# Shaping a minibinder against a bacterial DUF2071 protein

An arginine projects from a helix of the target, a bacterial DUF2071 domain-containing protein, close to a largely hydrophobic surface bordered by an exposed β-strand. The starting design was a 77-residue minibinder that covered this site with two helices and three strands. Every complex described here was modelled, so structures and binding outcomes alike are predictions rather than measurements.

Target sequence: MQVAYFNGYARWTYLTTPFFMAMPGFHVTEIEPWKEGSEIWRGLRVRFPPSIASHSAEQEFYFGPDHLLRRHDYRLEIGGGTPIAQYVHDIVEADGFRFPSKRRAFPRGPGSKAIRDLLLISIDLSDFHVEKFAG

Starting binder: MKKKKSEEKSLLKEFKKDMKGLKGAEFGSKIEIEKVGENHYKGKVTLSIADKDDKLKKAIFDMKMMIDEKELEKLLK

The two are predicted to dock like this:
């Protein structure tokens, strides 16, 4: 179940943020920022079109002053919609593209604060490279 | 006129400006995953970016993933 979930629903969103928000059918609204320590992260609420399977129909994305993703909030659709805060770390760059290489997901408690003692999902990407193919 | 919210630029508008060179691009992805132990997975991730001129780029990563399957199942009940 969890593997098929990451193959189908979550993976596309993780790899294409924020690029997918410019695609047709997405409704995006700026929301109240999230304060994390000494930083203030600007937030976007995104409603996904019904044609794209994802964690939930509405999700929130928080960005640092450099416009890089810091935190992704969503609900796990399977099994009742558990609220999740996913923290994003360690941006890597190749060929002009920047990708987060670490993701850490925790359930959310009161005030939408991550319950840091309960790491549910950890993703680490490495050996990043870009291949170009002439048509 | 008083501008309490003096930030007229929305974050989305800023992103669209930054992404102008990617207009019309198509994105694809592929993950190959193998369980290598309790709660542990490894794999390869490919992000494919194709523009209108058929110039294809693939960003390729090795992946390690941990899923706390017991805790996740509790939360999904």
């Amino acid at each position: 179940m969890q593997v098929a979930y990451f193959n189908g629903y979550a993976r596309w969103t993780y790899l294409t943020t924020p690029f997918f928000m410019a695609m047709p059918g997405f409704h995006v609204t700026e929301i109240e920022p999230w304060k994390e320590g000494s930083e203030i992260w600007r937030g976007l609420r995104v409603r996904f079109p019904p044609s794209i399977a994802s964690h939930s129909a509405e999700q929130e994305f928080y960005f640092g002053p450099d416009h890089l993703l810091r935190r992704h909030d969503y609900r796990l659709e399977i099994g009742g919609g558990t609220p999740i805060a996913q923290y994003v770390h360690d941006i890597v760059e190749a060929d002009g593209f920047r990708f987060p290489s670490k993701r850490r997901a925790f359930p959310r408690g009161p005030g939408s604060k991550a319950i840091r003692d309960l790491l549910l999902i950890s993703i680490d990407l490495s050996d990043f490279h870009v291949e170009k193919f002439a048509g | 006129m008083k501008k309490k919210k003096s930030e007229e630029k929305s974050l989305l508008k800023e992103f669209k400006k930054d992404m102008k060179g990617l207009k019309g691009a198509e994105f694809g992805s592929k993950i190959e995953i193998e369980k290598v132990g309790e709660n542990h997975y490894k794999g390869k991730v490919t992000l494919s970016i194709a523009d209108k001129d058929d110039k294809l780029k693939k960003a390729i990563f090795d992946m390690k993933m941990m899923i706390d399957e017991k805790e996740l199942e509790k939360l999904l009940k």

Mutations always refer to the binder. Each variant was built from, and compared with, the best design so far, called the parent.

## The first helix and the third strand

The first variant combined K3→N, F15→L and D62→N, and predicted binding was improved. In the first helix, the smaller L15 stayed against target F63 and H67 but gave up P18 and L44. In the third strand, D62 had sat near another negative charge, target D127; the neutral N62 hydrogen-bonded to it instead. Position 3 had no steady contact either way. Relief of repulsion was a plausible contribution, though no mutation was tested alone. This variant became the parent.

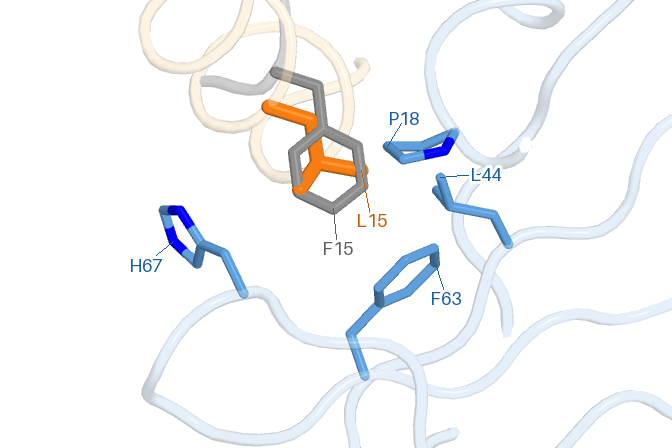
F15→L beside target P18, L44, F63 and H67, with the old side chain gray, the new one orange and target residues blue. In every panel, a dashed line is a polar contact in that particular model; the text follows the consensus of the predictions, so the two can differ.

With L12→Q and D68→K, the modelled interaction got much weaker. L12 had rested against target V28, and the backbone of loop residue D68 had bonded to that of target L120. The variant could not be placed reliably on the target, so it was unclear whether the polar glutamine or the charge reversal mattered more.

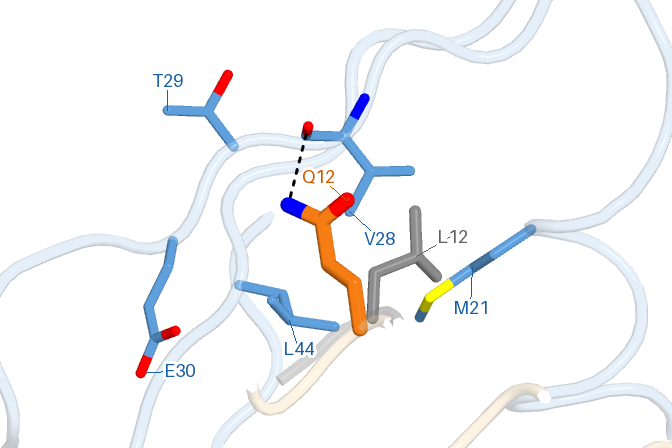
L12→Q near target M21, V28, E30 and L44.

The combination L47→A, M63→L and D68→R ranked far worse, again without a trustworthy complex. In the parent, second-strand L47 touched target L15 and F99, while M63 lay against target I123 and L125. Alanine probably left a hydrophobic gap, but this variant also shared a positive residue at 68 with the previous one.

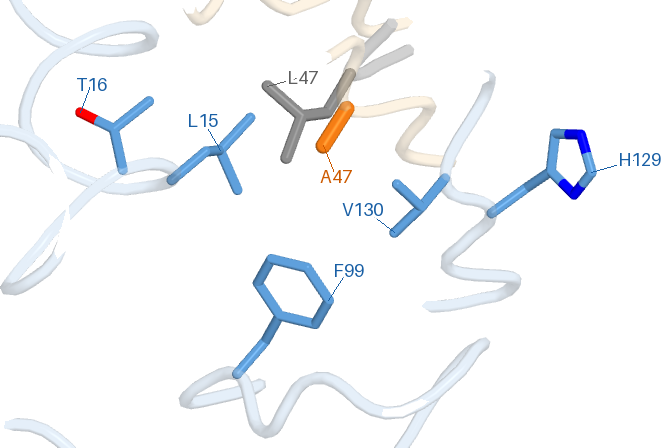
L47→A near target L15, T16 and F99.

## The sheet facing the target's arginine

Pairing I31→V with M63→E was predicted to be beneficial. In the first strand, V31 kept the contact with target R11 and added G8. E63 still lay along target I123 and L125, but now also formed a salt bridge with R11. Glutamate plausibly suited this spot because its methylene groups could cover nonpolar surface while its tip met the arginine. Both mutations were carried forward in the new parent.

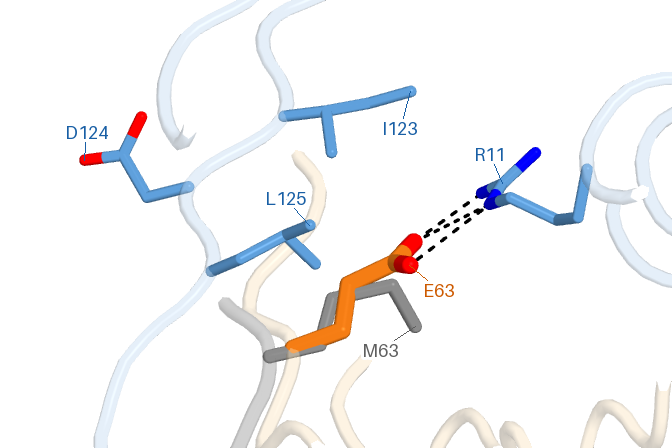
M63→E with target R11, I123, D124 and L125.

Predicted binding was sharply reduced by L47→S, E63→F and K64→F. The small, polar S47 lost target F99 and only grazed L15. F63 gave up the salt bridge and made only marginal contacts, whereas F64 preserved the backbone bond to target D124. The losses at 47 and 63 were the likelier causes.

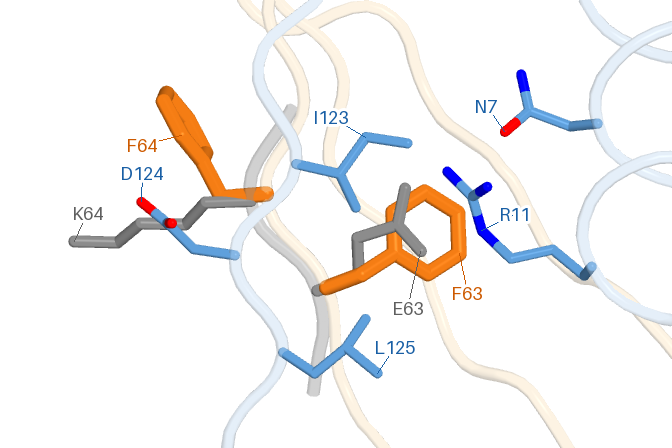
E63→F and K64→F near target R11, I123, D124 and L125.

## The helical flank and neighboring strands

K4→Y with L12→M left predicted binding essentially unchanged, and the parent was kept. Y4 brushed target E30, I31 and E32 from a previously unengaged loop position. M12 retained target V28 and reached M21 and A22. Another flexible hydrophobic residue seemed acceptable here, but its wider reach brought no evident gain.

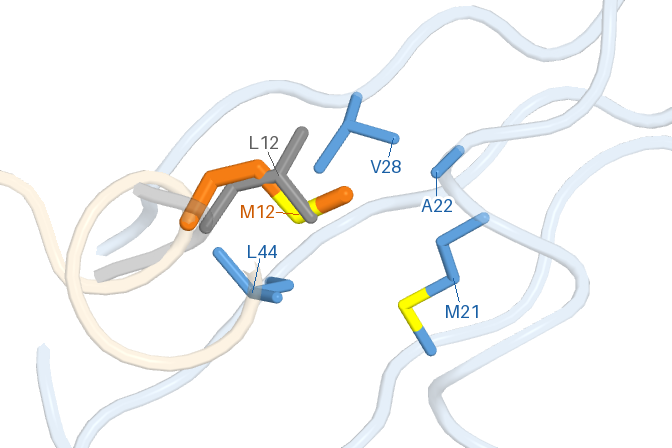
L12→M beside target M21, A22, V28 and L44.

A variant carrying E14→S, Y41→L and A59→G ranked far worse. Serine lost the salt bridge to target R42 and the hydrogen bond to H67. Glycine removed the methyl group that touched target F99, and may have loosened the third strand, since L56 also lost its backbone bond to target F133. Position 41 only skimmed the target before and after.

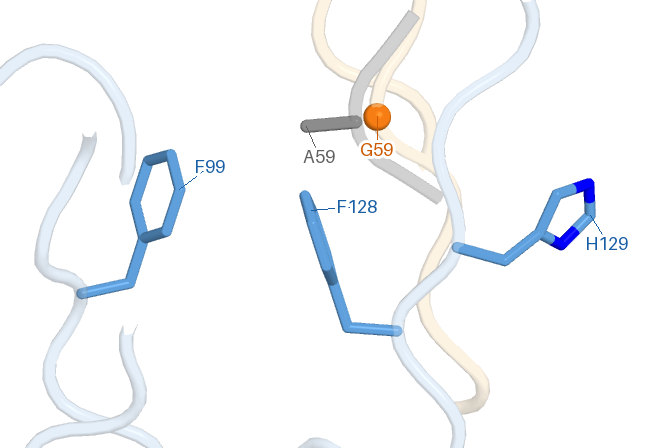
A59→G near target F99, F128 and H129.

L15→Q, K57→E and D68→E together were predicted to be deleterious. Q15 kept the leucine's neighbors and bonded to the backbone of target H67, while E68 preserved the backbone link to target L120. However, E57 lost the salt bridge to target D95, and the bridge from E14 to target R42 disappeared too. The new hydrogen bond may not have repaid these losses or the cost of burying an amide.

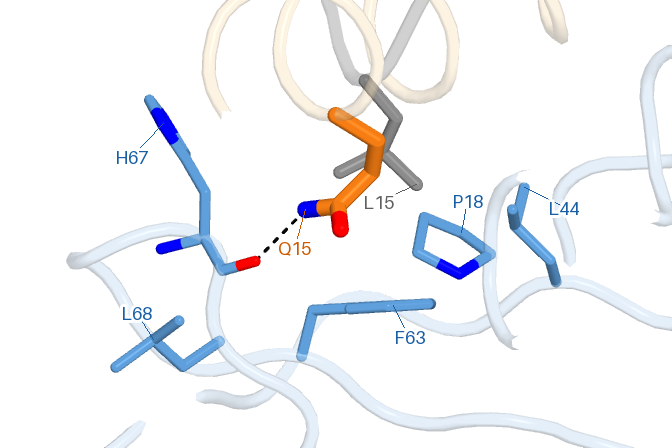
L15→Q with target P18, L44, F63 and H67.

The modelled interaction got weaker with S10→Y, L11→Y and M65→S. Y11 touched more of the target, adding F63 and H67, but positions 10 and 11 both lost their backbone bonds to target E30. E14 also let go of target R42 and H67, suggesting that the bulky rings displaced the helix. In the third strand, the shorter S65 kept target I123 but lost I121.

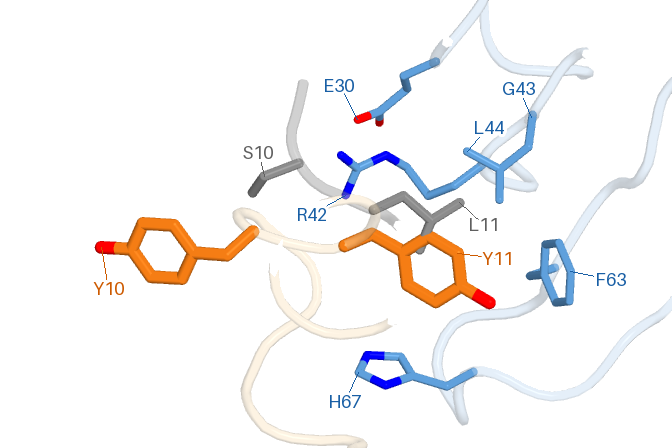
L11→Y and S10→Y near target E30, R42, L44, F63 and H67.

## Both helices and the strand between them

N62→D with L75→M was predicted to be neutral. The aspartate again faced the like charge of target D127. In the second helix, M75 traded a backbone bond to target T82 for side-chain contacts with G79, T82 and P107. Either the effects cancelled, or the amide at 62 mattered less than the first variant had suggested.

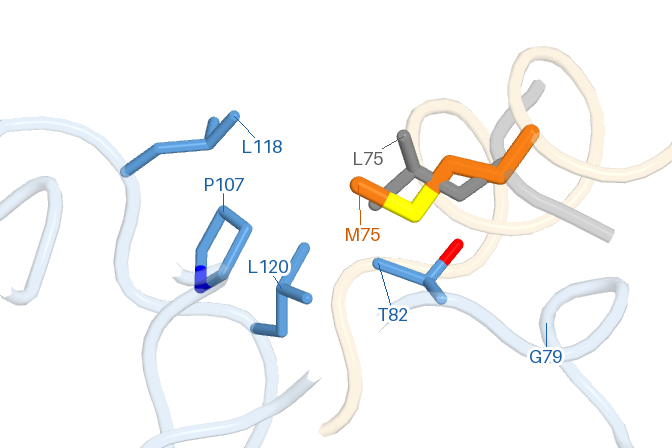
L75→M among target G79, T82, P107 and L120.

E7→N, L11→V and E63→I reduced predicted binding. Position 7 remained marginal. V11 still touched target R42 and L44, but the backbone bond to target E30 and the E14 salt bridge were lost, as with tyrosine. I63 covered target I123 and L125 yet could not pair with R11. Hydrophobic contact thus survived while polar anchors went missing.

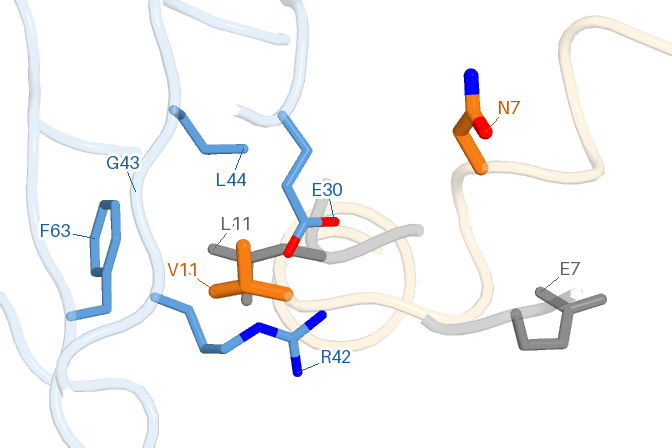
L11→V and E7→N near target E30, R42, L44 and F63.

The pair K57→R and M66→Q ranked about level with the parent. R57 stayed against target F97 and K132 without bridging to D95. Q66 lost side-chain contact with target L119 and S122 but held the backbone bond to S122. Neither that salt bridge nor the methionine appeared essential.

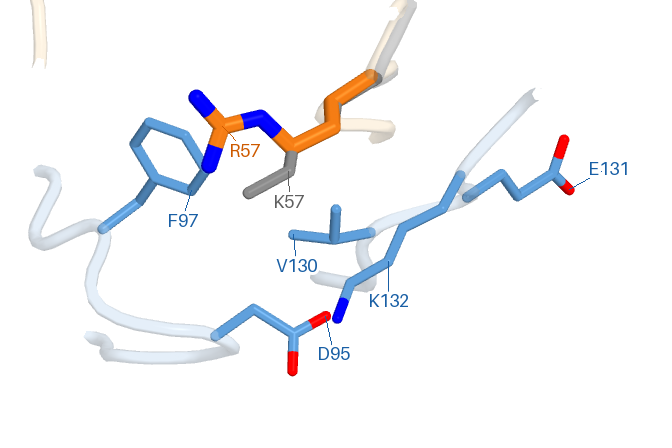
K57→R with target D95, F97 and K132.

Predicted binding was also about unchanged by E8→D, I67→D and L72→M. D8 lost a backbone bond to target R42, and D67 gave up the isoleucine's hydrophobic contact with target V3 and I121. M72 settled against target L120 and I121, perhaps compensating from the second helix.

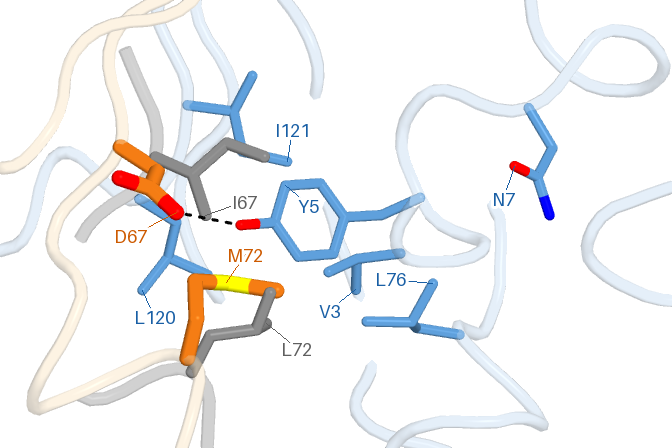
I67→D and L72→M near target V3, L76, L120 and I121.

## The target's phenylalanines and edge strand

L47→V, A59→R and F61→L were predicted to be strongly deleterious. All three original residues had touched target F99, and none of the replacements did, although R59 made a backbone bond to target H129. Binder I49 and K57 also lost target F97. The result suggested that this aromatic patch needed closely fitted nonpolar partners, consistent with the other variants that shortened L47.

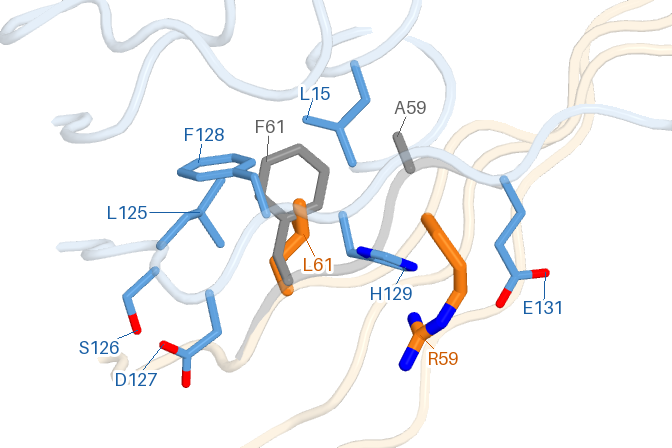
F61→L and A59→R near target L15, L125, F128 and H129.

With I60→L and E63→I, the design ranked worse. L60 reproduced the isoleucine's contacts with target H129 and E131, while I63 again lacked the bridge to target R11. That loss was the clearest explanation, although leucine's lower preference for β-strands could have contributed.

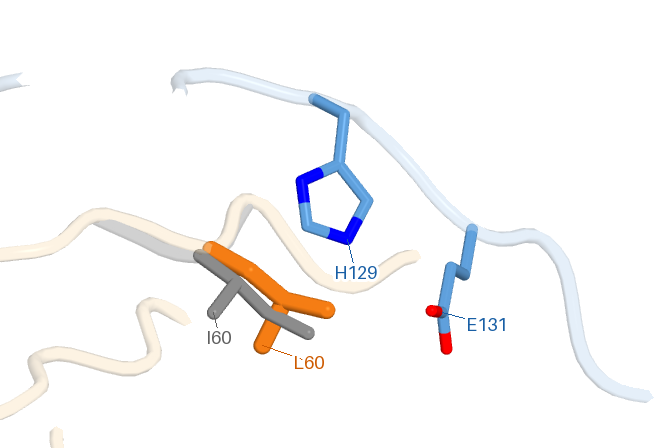
I60→L beside target H129 and E131.

L56→Q, L72→F and L76→M proved neutral in the prediction. Q56 lost side-chain contact with target F133 but maintained the backbone bond. In the second helix, F72 engaged target L76 and I121, while M76 shifted from target L76 and G79 to Q2. This helix seemed to accept several hydrophobic arrangements.

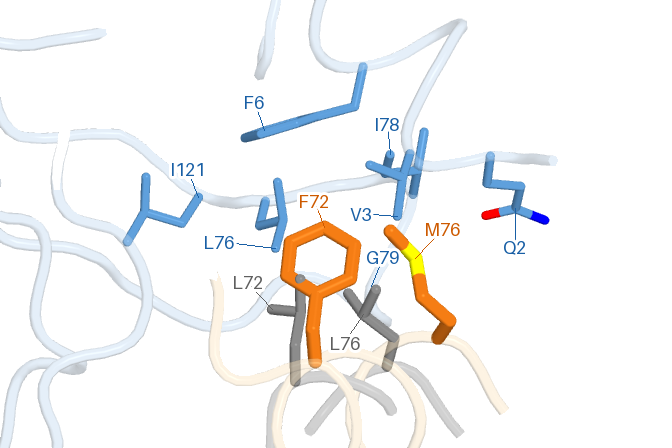
L76→M and L72→F near target Q2, L76, G79 and I121.

The modelled interaction weakened with I49→V, K55→P and L56→N. The shorter V49 no longer reached target F97, and P55 lost a faint contact with target G135. Unlike glutamine, asparagine at 56 did not retain the backbone bond to target F133, possibly because the adjacent proline distorted the strand.

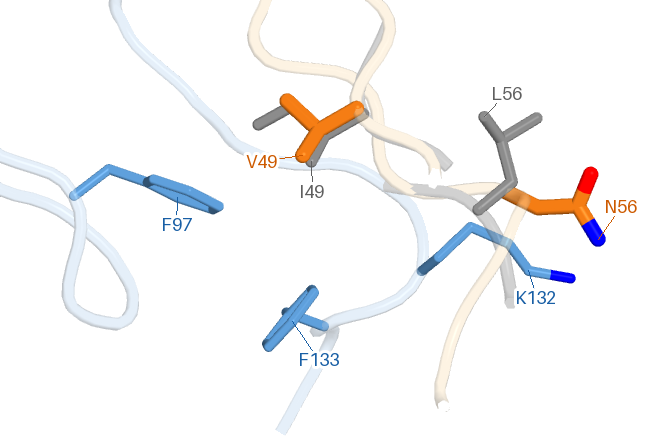
L56→N and I49→V near target F97, K132 and F133.

## What the target asks of a binder

The best design was the fourth variant, carrying K3→N, F15→L, I31→V, D62→N and M63→E. It ranked better than the start, and its interface was predicted with confidence.

Final binder: MKNKKSEEKSLLKELKKDMKGLKGAEFGSKVEIEKVGENHYKGKVTLSIADKDDKLKKAIFNEKMMIDEKELEKLLK

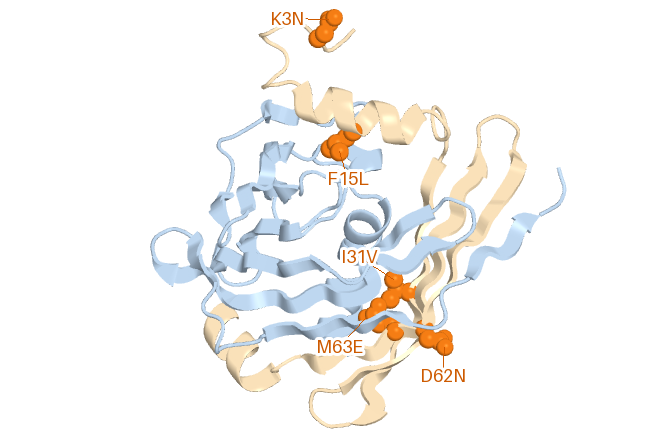
The final complex, with the target pale blue, the binder pale orange and side chains that differ from the start shown as orange spheres.

The predictions favored continuous backbone pairing between binder residues 56–68 and the target's edge from F133 to L120. Beside it, they favored nonpolar side chains fitted to the target's phenylalanines: binder L47, A59 and F61 against F99, and I49 against F97. Two glutamates appeared to anchor the complex, E63 at target R11 and E14 at target R42, with leucines at 11 and 15 seating the first helix. These preferences were inferred from combined mutations.

The models argued against shortening L47, replacing either anchoring glutamate, reshaping L11, placing a positive charge at 68, or putting glycine or proline in the pairing strand. Position 66 and the hydrophobic residues of the second helix were more forgiving, but added contact alone did not reliably improve predicted binding.